# A minibinder against a putative transcriptional regulator from Eubacteriales

The binder covered a mostly helical surface of its target, a putative transcriptional regulator from Eubacteriales. On this surface, methionine, tyrosine and tryptophan side chains lay among asparagines and lysines.

Target sequence: MIRIKILNILENKNKSLNWLSMEAKIPYNTIWKLANNKTEGVKFEIINKICSVLDCRVGDIIEYIPDTDKN

Starting binder, 82 residues: SAALLKKTALKIIKRGLEIAKKLKDKAGPKARKIVQKYIKTYENLIEVLEEVESLKEILQITRDFITATKRMIRELKELAAQ

A model of the two together, with the target as the first chain:
């Protein structure tokens, strides 16, 4: 599965999701759905804006978690 | 209950949106730009709040409303101090 890790980064920086929304110029509803794993996809533009504001890499905000429990 | 908290949060945030719209109509050009940014934020907060059911999600959105409102007030105060 794909997990979004934006909320963890914000907590470590002591910043709100509203702060990220305003700094990255991403509508709050868009960033909320992404941050809470409520979307099926995300535009590359959105990832670019988030990484730029958070000064991080794509791998810091998106993680692939293999399903190892099916066996 | 989550349902009561959601209903209360919606009422509060919708009232905040109403006040912000009135403030925008009376504001000068610089203050209007600030207020319009937060009107958009409040509209988007309401949209998400209407779709969620869990107490955790409702509290998260309510907290973001509070921090957004504090930020708007700070920006308006900084403008007035110029």
């Amino acid at each position: 599965m794909i997990r979004i890790k934006i909320l963890n980064i914000l907590e470590n920086k002591n910043k709100s999701l509203n702060w990220l929304s305003m700094e990255a110029k991403i509508p709050y509803n868009t960033i909320w759905k992404l941050a809470n794993n409520k979307t099926e996809g995300v535009k590359f533009e959105i990832i670019n804006k988030i990484c730029s504001v958070l000064d991080c890499r794509v791998g810091d905000i998106i993680e692939y978690i293999p399903d190892t429990d099916k066996n | 209950s989550a349902a009561l908290l959601k209903k209360t949060a919606l009422k509060i945030i919708k009232r905040g949106l109403e006040i912000a719209k009135k403030l925008k109509d009376k504001a000068g050009p610089k203050a209007r730009k600030i207020v319009q940014k937060y009107i958009k934020t409040y509209e988007n907060l309401i949209e998400v709040l209407e779709e969620v059911e869990s107490l955790k999600e409702i509290l998260q959105i309510t907290r973001d409303f509070i921090t957004a409102t504090k930020r708007m007030i700070r920006e308006l105060k900084e403008l007035a101090a110029q």

All structures and binding outcomes described here were computed rather than measured. Each variant was made from the working design, the best so far, and compared with it. Residues belong to the binder unless assigned to the target.

## The contacts around target Met22 and Trp32

The first variant, Y38R/I61M, was predicted to bind far worse than the starting design. Tyr38 on helix 2 had rested against target Met22, and Ile61 on helix 3 against target Trp32. The variant could not be placed reliably on the target. A charge beside methionine or a more flexible chain beside tryptophan may have weakened the packing.

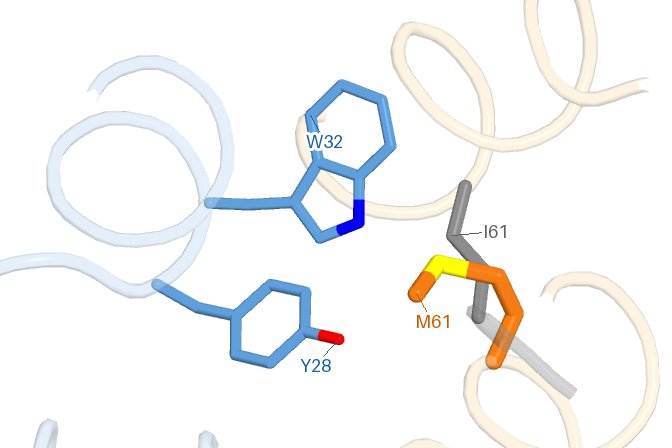
I61M beside target Tyr28 and Trp32, with the old side chain gray, the new one orange and target residues blue. In every panel, a dashed line is a polar contact in that particular model; the text counts only contacts that most of the models share.

The binder bearing Q60I/R71W was expected to hold the target less well. On helix 3, Gln60 had packed against and hydrogen-bonded to target Trp32, whereas isoleucine found no lasting partner. Arg71 had touched target Met22 and formed a salt bridge with target Glu23, while tryptophan lay against target Trp19 instead. Either swap could have caused the decline.

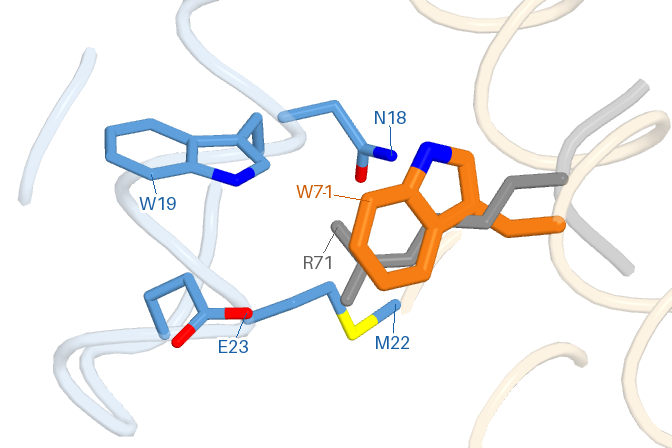
R71W beside target Asn18, Trp19, Met22 and Glu23.

Under K37V/A68H, modelled binding was far worse. Lys37 had lain against target Met22, and Ala68 had only grazed target Asn18. No dependable complex emerged. Valine may have lacked lysine's reach, or histidine may have needed more room than was available.

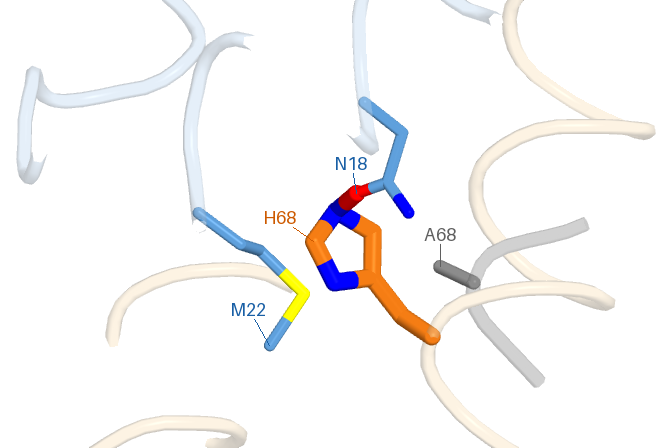
A68H near target Asn18 and Met22.

## The contacts around target Tyr28 and its neighbors

Under Y38V/L45E/E47D, predicted affinity fell steeply. These helix 2 positions had spanned much of the site: Tyr38 met target Met22, Leu45 met target Tyr28, and Glu47 hydrogen-bonded to target Asn29 and paired with target Lys33. The new arrangement was uncertain, but burying a carboxylate against an aromatic ring was a plausible cost, as was shortening the other two side chains.

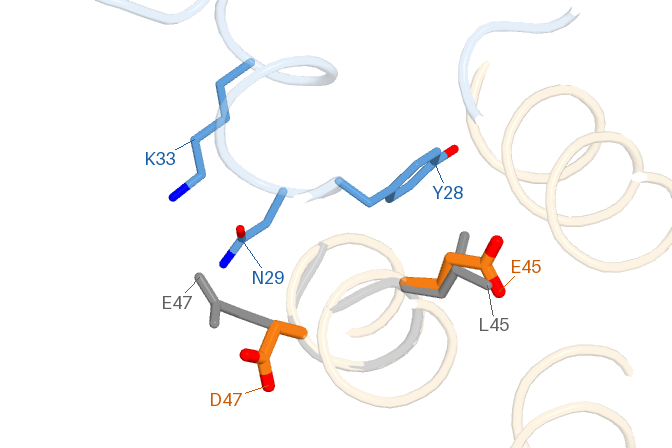
L45E/E47D with target Tyr28, Asn29 and Lys33.

N44Q/L45F/T62V had a roughly neutral influence on computed binding. Asn44 had touched target Asn29; the longer glutamine also reached target Pro27 and Tyr28, hydrogen-bonding to the latter's backbone. Phe45 kept target Tyr28 and added target Asn18, while position 62 had no steady partner before or after. Lys37 and Glu47 lost packing, perhaps offsetting these additions, and the swaps were not kept.

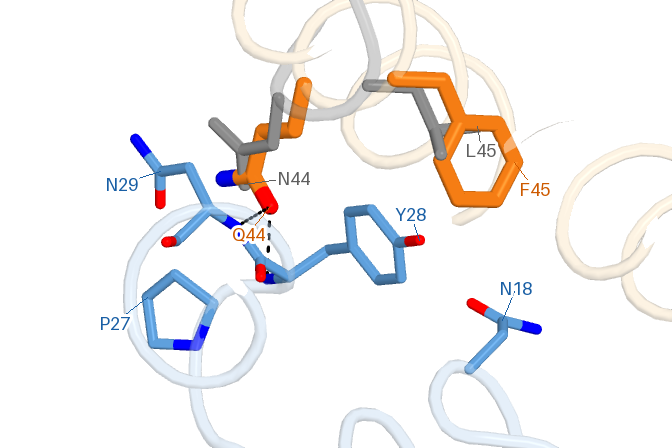
N44Q/L45F with target Asn18, Pro27, Tyr28 and Asn29.

For N44Y/Q60F, the prediction was essentially no effect. Tyr44 extended its position's contact from target Asn29 to target Pro27 and Tyr28. Phe60 gave up the hydrogen bond to target Trp32 but still lay against it, and reached target Leu7 and Leu17. Broader aromatic contact brought no net gain, so the starting design stayed in place.

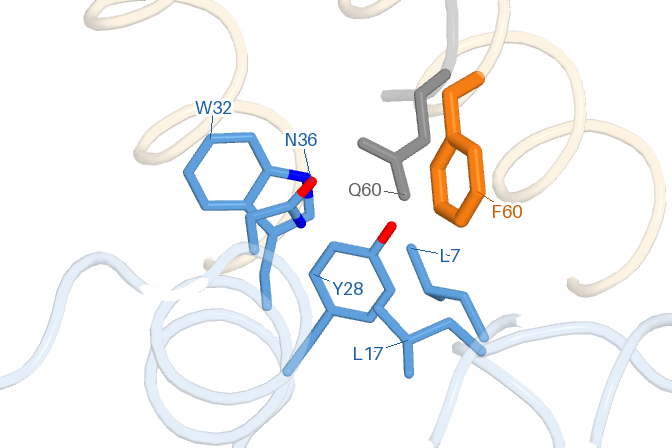
Q60F among target Leu7, Leu17, Tyr28, Trp32 and Asn36.

With Y38N/E57D/D64S, predicted binding worsened sharply. Tyr38 had covered target Met22, Glu57 had touched target Trp32 and paired with target Lys38, and Asp64 had hydrogen-bonded to target Tyr28. Every swap made a side chain smaller, but without a credible complex the loss could not be traced to any one.

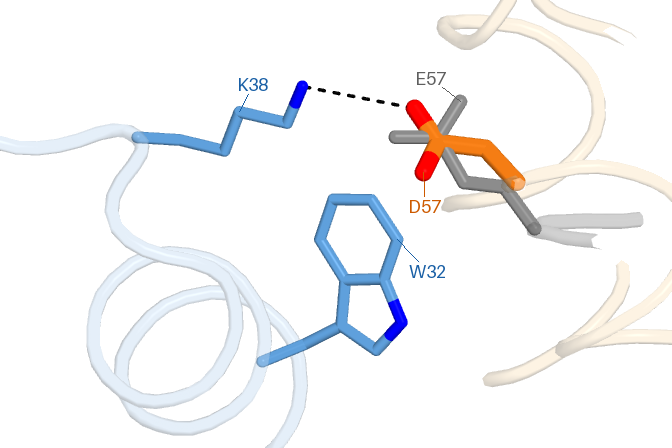
E57D beside target Trp32 and Lys38.

The binder bearing I39V/T41H/Q60W was predicted to grip the target better, and it became the working design. Thr41 had simply touched target Met22. Histidine kept that contact, reached target Tyr28 and hydrogen-bonded to target Asn18, suggesting that a polar ring suited this mixed surface. Trp60 lay against target Trp32 without glutamine's hydrogen bond, and neither residue at 39 engaged the target steadily. The separate contributions remained unresolved.

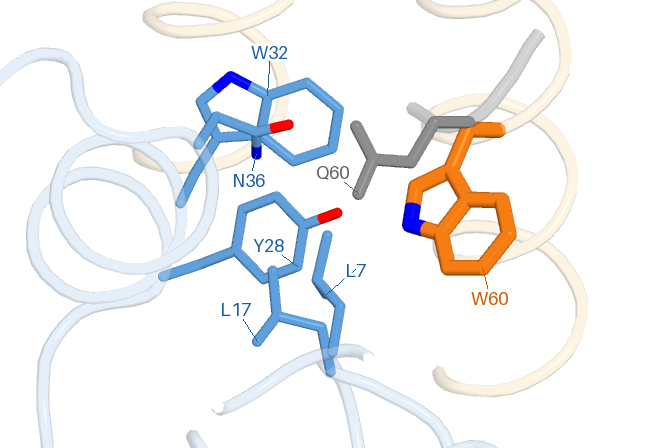
Q60W among target Leu7, Leu17, Tyr28, Trp32 and Asn36.

## The helix faces over target Tyr28 and Trp32

Under L45Q/D64N, computed binding was far worse than that of the new working design. Leu45 and Asp64 had both pressed on target Tyr28, with Asp64 also hydrogen-bonding to it and touching target Asn18. No trustworthy placement was found. Because both swaps roughly preserved size, the loss of hydrophobicity at 45 or of charge at 64 seemed a likelier cause than crowding.

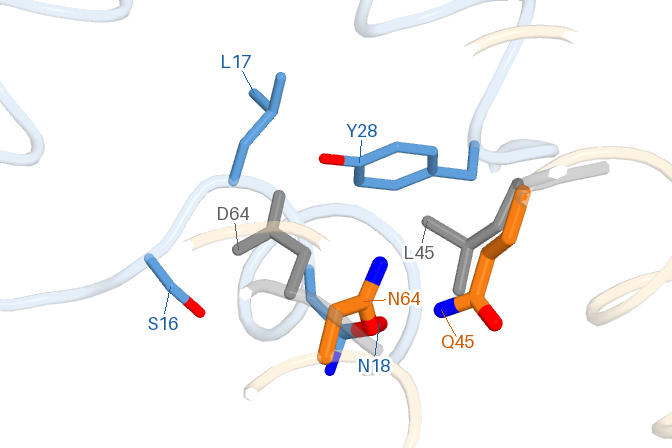
L45Q/D64N with target Ser16, Leu17, Asn18 and Tyr28.

Under V48Y/D64L, expected affinity dropped a long way. Val48 had nestled among target Tyr28, Asn29 and Trp32, where tyrosine may have been too large. Leucine could not reproduce the side-chain hydrogen bond from Asp64 to target Tyr28. Both explanations were tentative, since the variant had no well-defined binding mode.

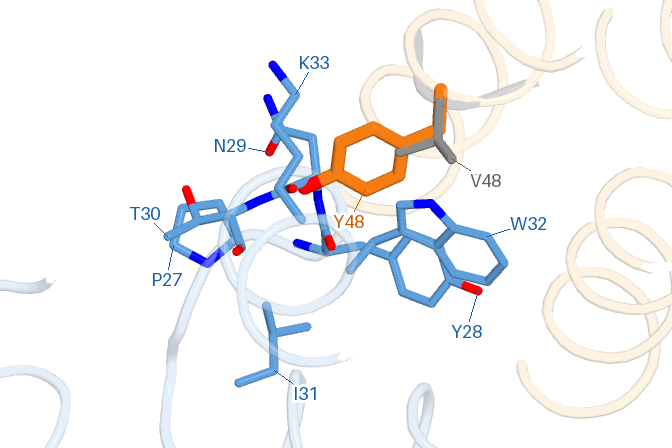
V48Y, overlaid on the earlier design's pose, with target Pro27 through Lys33.

V48A/R71M favored binding in the prediction, and both swaps were carried forward. Ala48 kept target Tyr28 and Asn29 but no longer reached target Trp32. Met71 touched target Asn18, giving up arginine's contacts with target Met22 and Glu23. Nearby, Asn44 shifted from target Asn29 to target Pro27, and Asp64 gained a backbone hydrogen bond with target Asn18. The smaller side chains may have let the helices settle more comfortably.

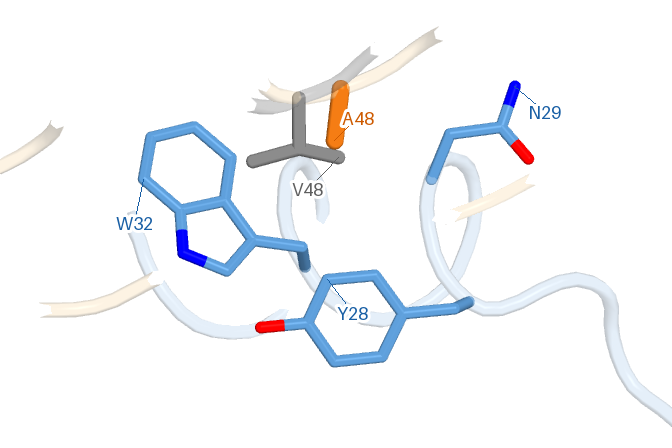
V48A facing target Tyr28, Asn29 and Trp32.

## Helix 3 beside target Trp32 and Lys38

E57R/I61E/D64L was computed to be strongly unfavorable. Arginine put a positive charge where Glu57 had paired with target Lys38, glutamate replaced the hydrophobic Ile61 beside target Trp32, and leucine removed the carboxylate that had bonded to target Tyr28. The complex could not be modelled convincingly, and any of these changes might have been responsible.

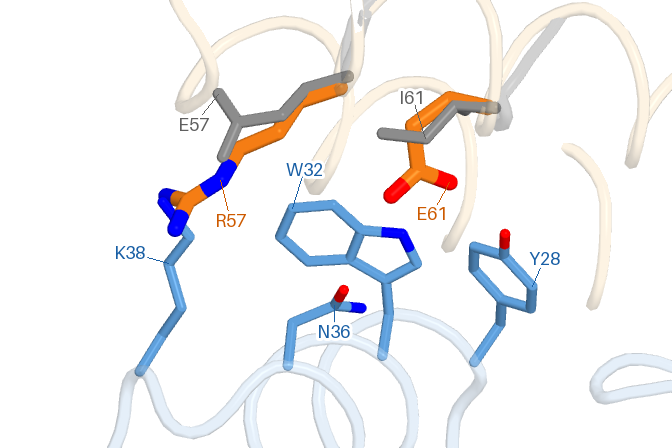
E57R/I61E, overlaid on the earlier design's pose, with target Tyr28, Trp32, Asn36 and Lys38.

With E57D/W60Q, predicted binding improved, and this variant became the working design. Asp57 preserved the contact with target Trp32 and the salt bridge to target Lys38. Trp60 had by then come to rest on target Leu7; restoring glutamine recovered the packing and hydrogen bond with target Trp32. Ile61 also reached target Tyr28, while Asp64 lost its packing against target Asn18. The result suggested that Trp60 had been dispensable, and that E57D was not inherently harmful despite its earlier appearance in a poor variant.

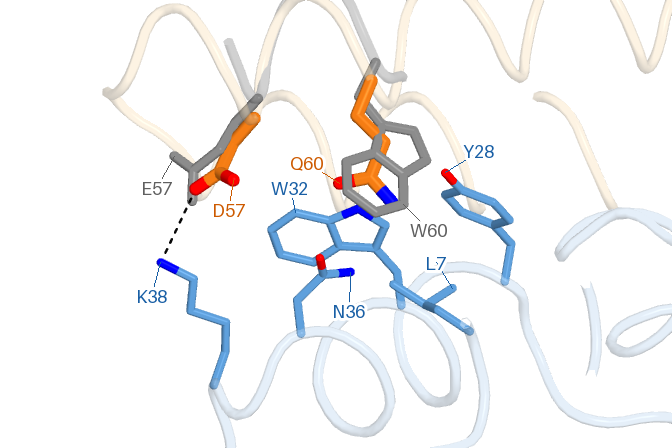
E57D/W60Q with target Leu7, Tyr28, Trp32, Asn36 and Lys38.

The binder bearing D57Y/D64S was expected to attach less well than the working design. Tyr57 touched target Trp32, Asn36 and Lys38 but could not form aspartate's salt bridge. Ser64 retained the hydrogen bonds with target Asn18 and Tyr28. The cost may have come from removing the negative charges, or from packing lost between Gln60 and target Trp32 and between Ile61 and target Tyr28.

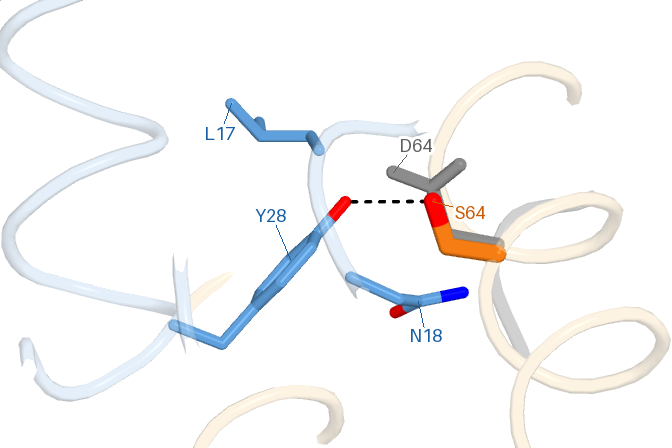
D64S beside target Leu17, Asn18 and Tyr28.

## Helix 2 beside target Asn18, Met22 and Tyr28

Under H41T/L45M, modelled binding was worse. His41 had engaged target Asn18, Met22 and Tyr28, whereas threonine merely brushed them and made no hydrogen bond. Met45 kept target Tyr28 and added target Asn18. Contacts shifted elsewhere too, and Asp64 lost its backbone hydrogen bond with target Asn18. This fitted a useful role for His41, although the accompanying swap could have contributed.

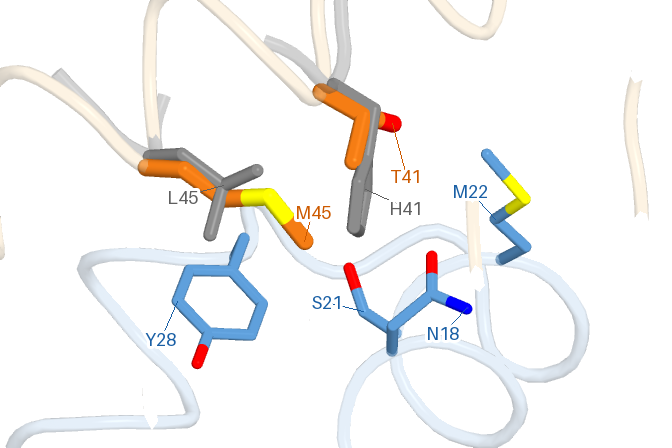
H41T/L45M with target Asn18, Ser21, Met22 and Tyr28.

Under Y38M/A48N/D64Y, predicted affinity plunged. The swaps removed the ring beside target Met22 and enlarged Ala48 and Asp64, both of which had adjoined target Tyr28. Crowding was a reasonable inference, though no reliable structure was available to show it.

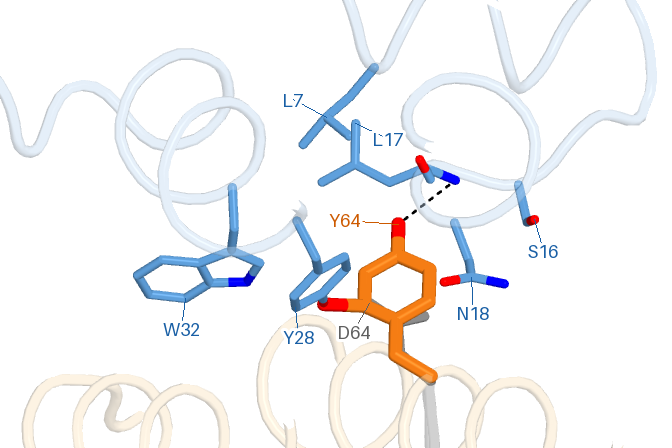
D64Y among target Leu7, Ser16, Leu17, Asn18, Tyr28 and Trp32.

Y38M/H41T/N44G strongly disfavored computed binding. Tyr38 and His41 had both covered target Met22, and Asn44 had met target Pro27 and Tyr28. The variant's position on the target was unresolved. Losing the two rings may have thinned the interface, while glycine offered no side chain and may have loosened helix 2.

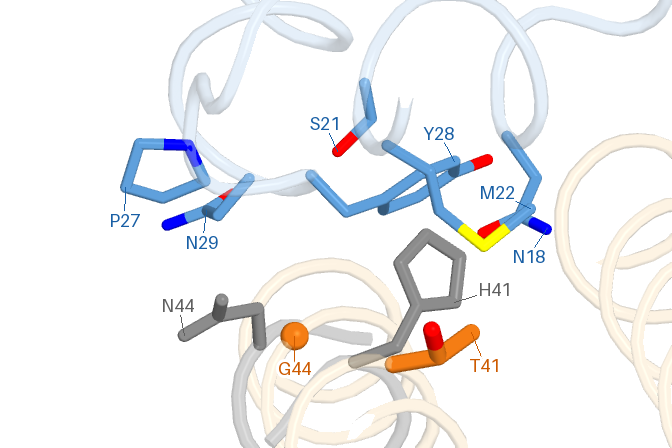
H41T/N44G with target Asn18, Ser21, Met22, Pro27, Tyr28 and Asn29.

## The interface as a whole

The best design carried I39V/T41H/V48A/E57D/R71M, with position 60 back at its original glutamine. It was predicted to bind far better than the start.

Final sequence: SAALLKKTALKIIKRGLEIAKKLKDKAGPKARKIVQKYVKHYENLIEALEEVESLKDILQITRDFITATKMMIRELKELAAQ

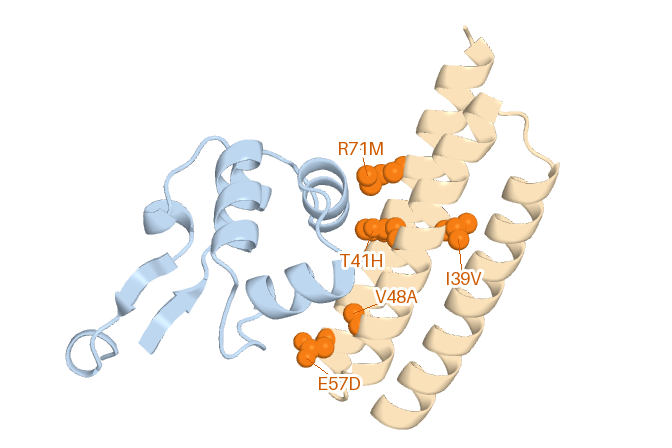
The final complex, with the target pale blue, the binder pale orange and side chains that differ from the start as orange spheres.

The predictions favored a binder whose second and third helices covered target Met22, Tyr28 and Trp32. On helix 2, they favored tyrosine at 38, a hydrogen-bonding histidine at 41, a hydrophobic residue such as leucine at 45 and a small one at 48. Position 44 tolerated larger side chains without evident benefit. On helix 3, they favored an acid at 57 for target Lys38, glutamine at 60 and isoleucine at 61 for target Trp32, and aspartate at 64 for target Asn18 and Tyr28. Methionine at 71 rested on target Asn18 and Trp19.

The changes to avoid, by the same predictions, were replacement of Tyr38 or Asp64, polar or charged residues at 45 and 61, a positive charge at 57, and added bulk at 48 or 68. Because every variant combined swaps, these preferences were inferred from combinations, and none was established for a position alone.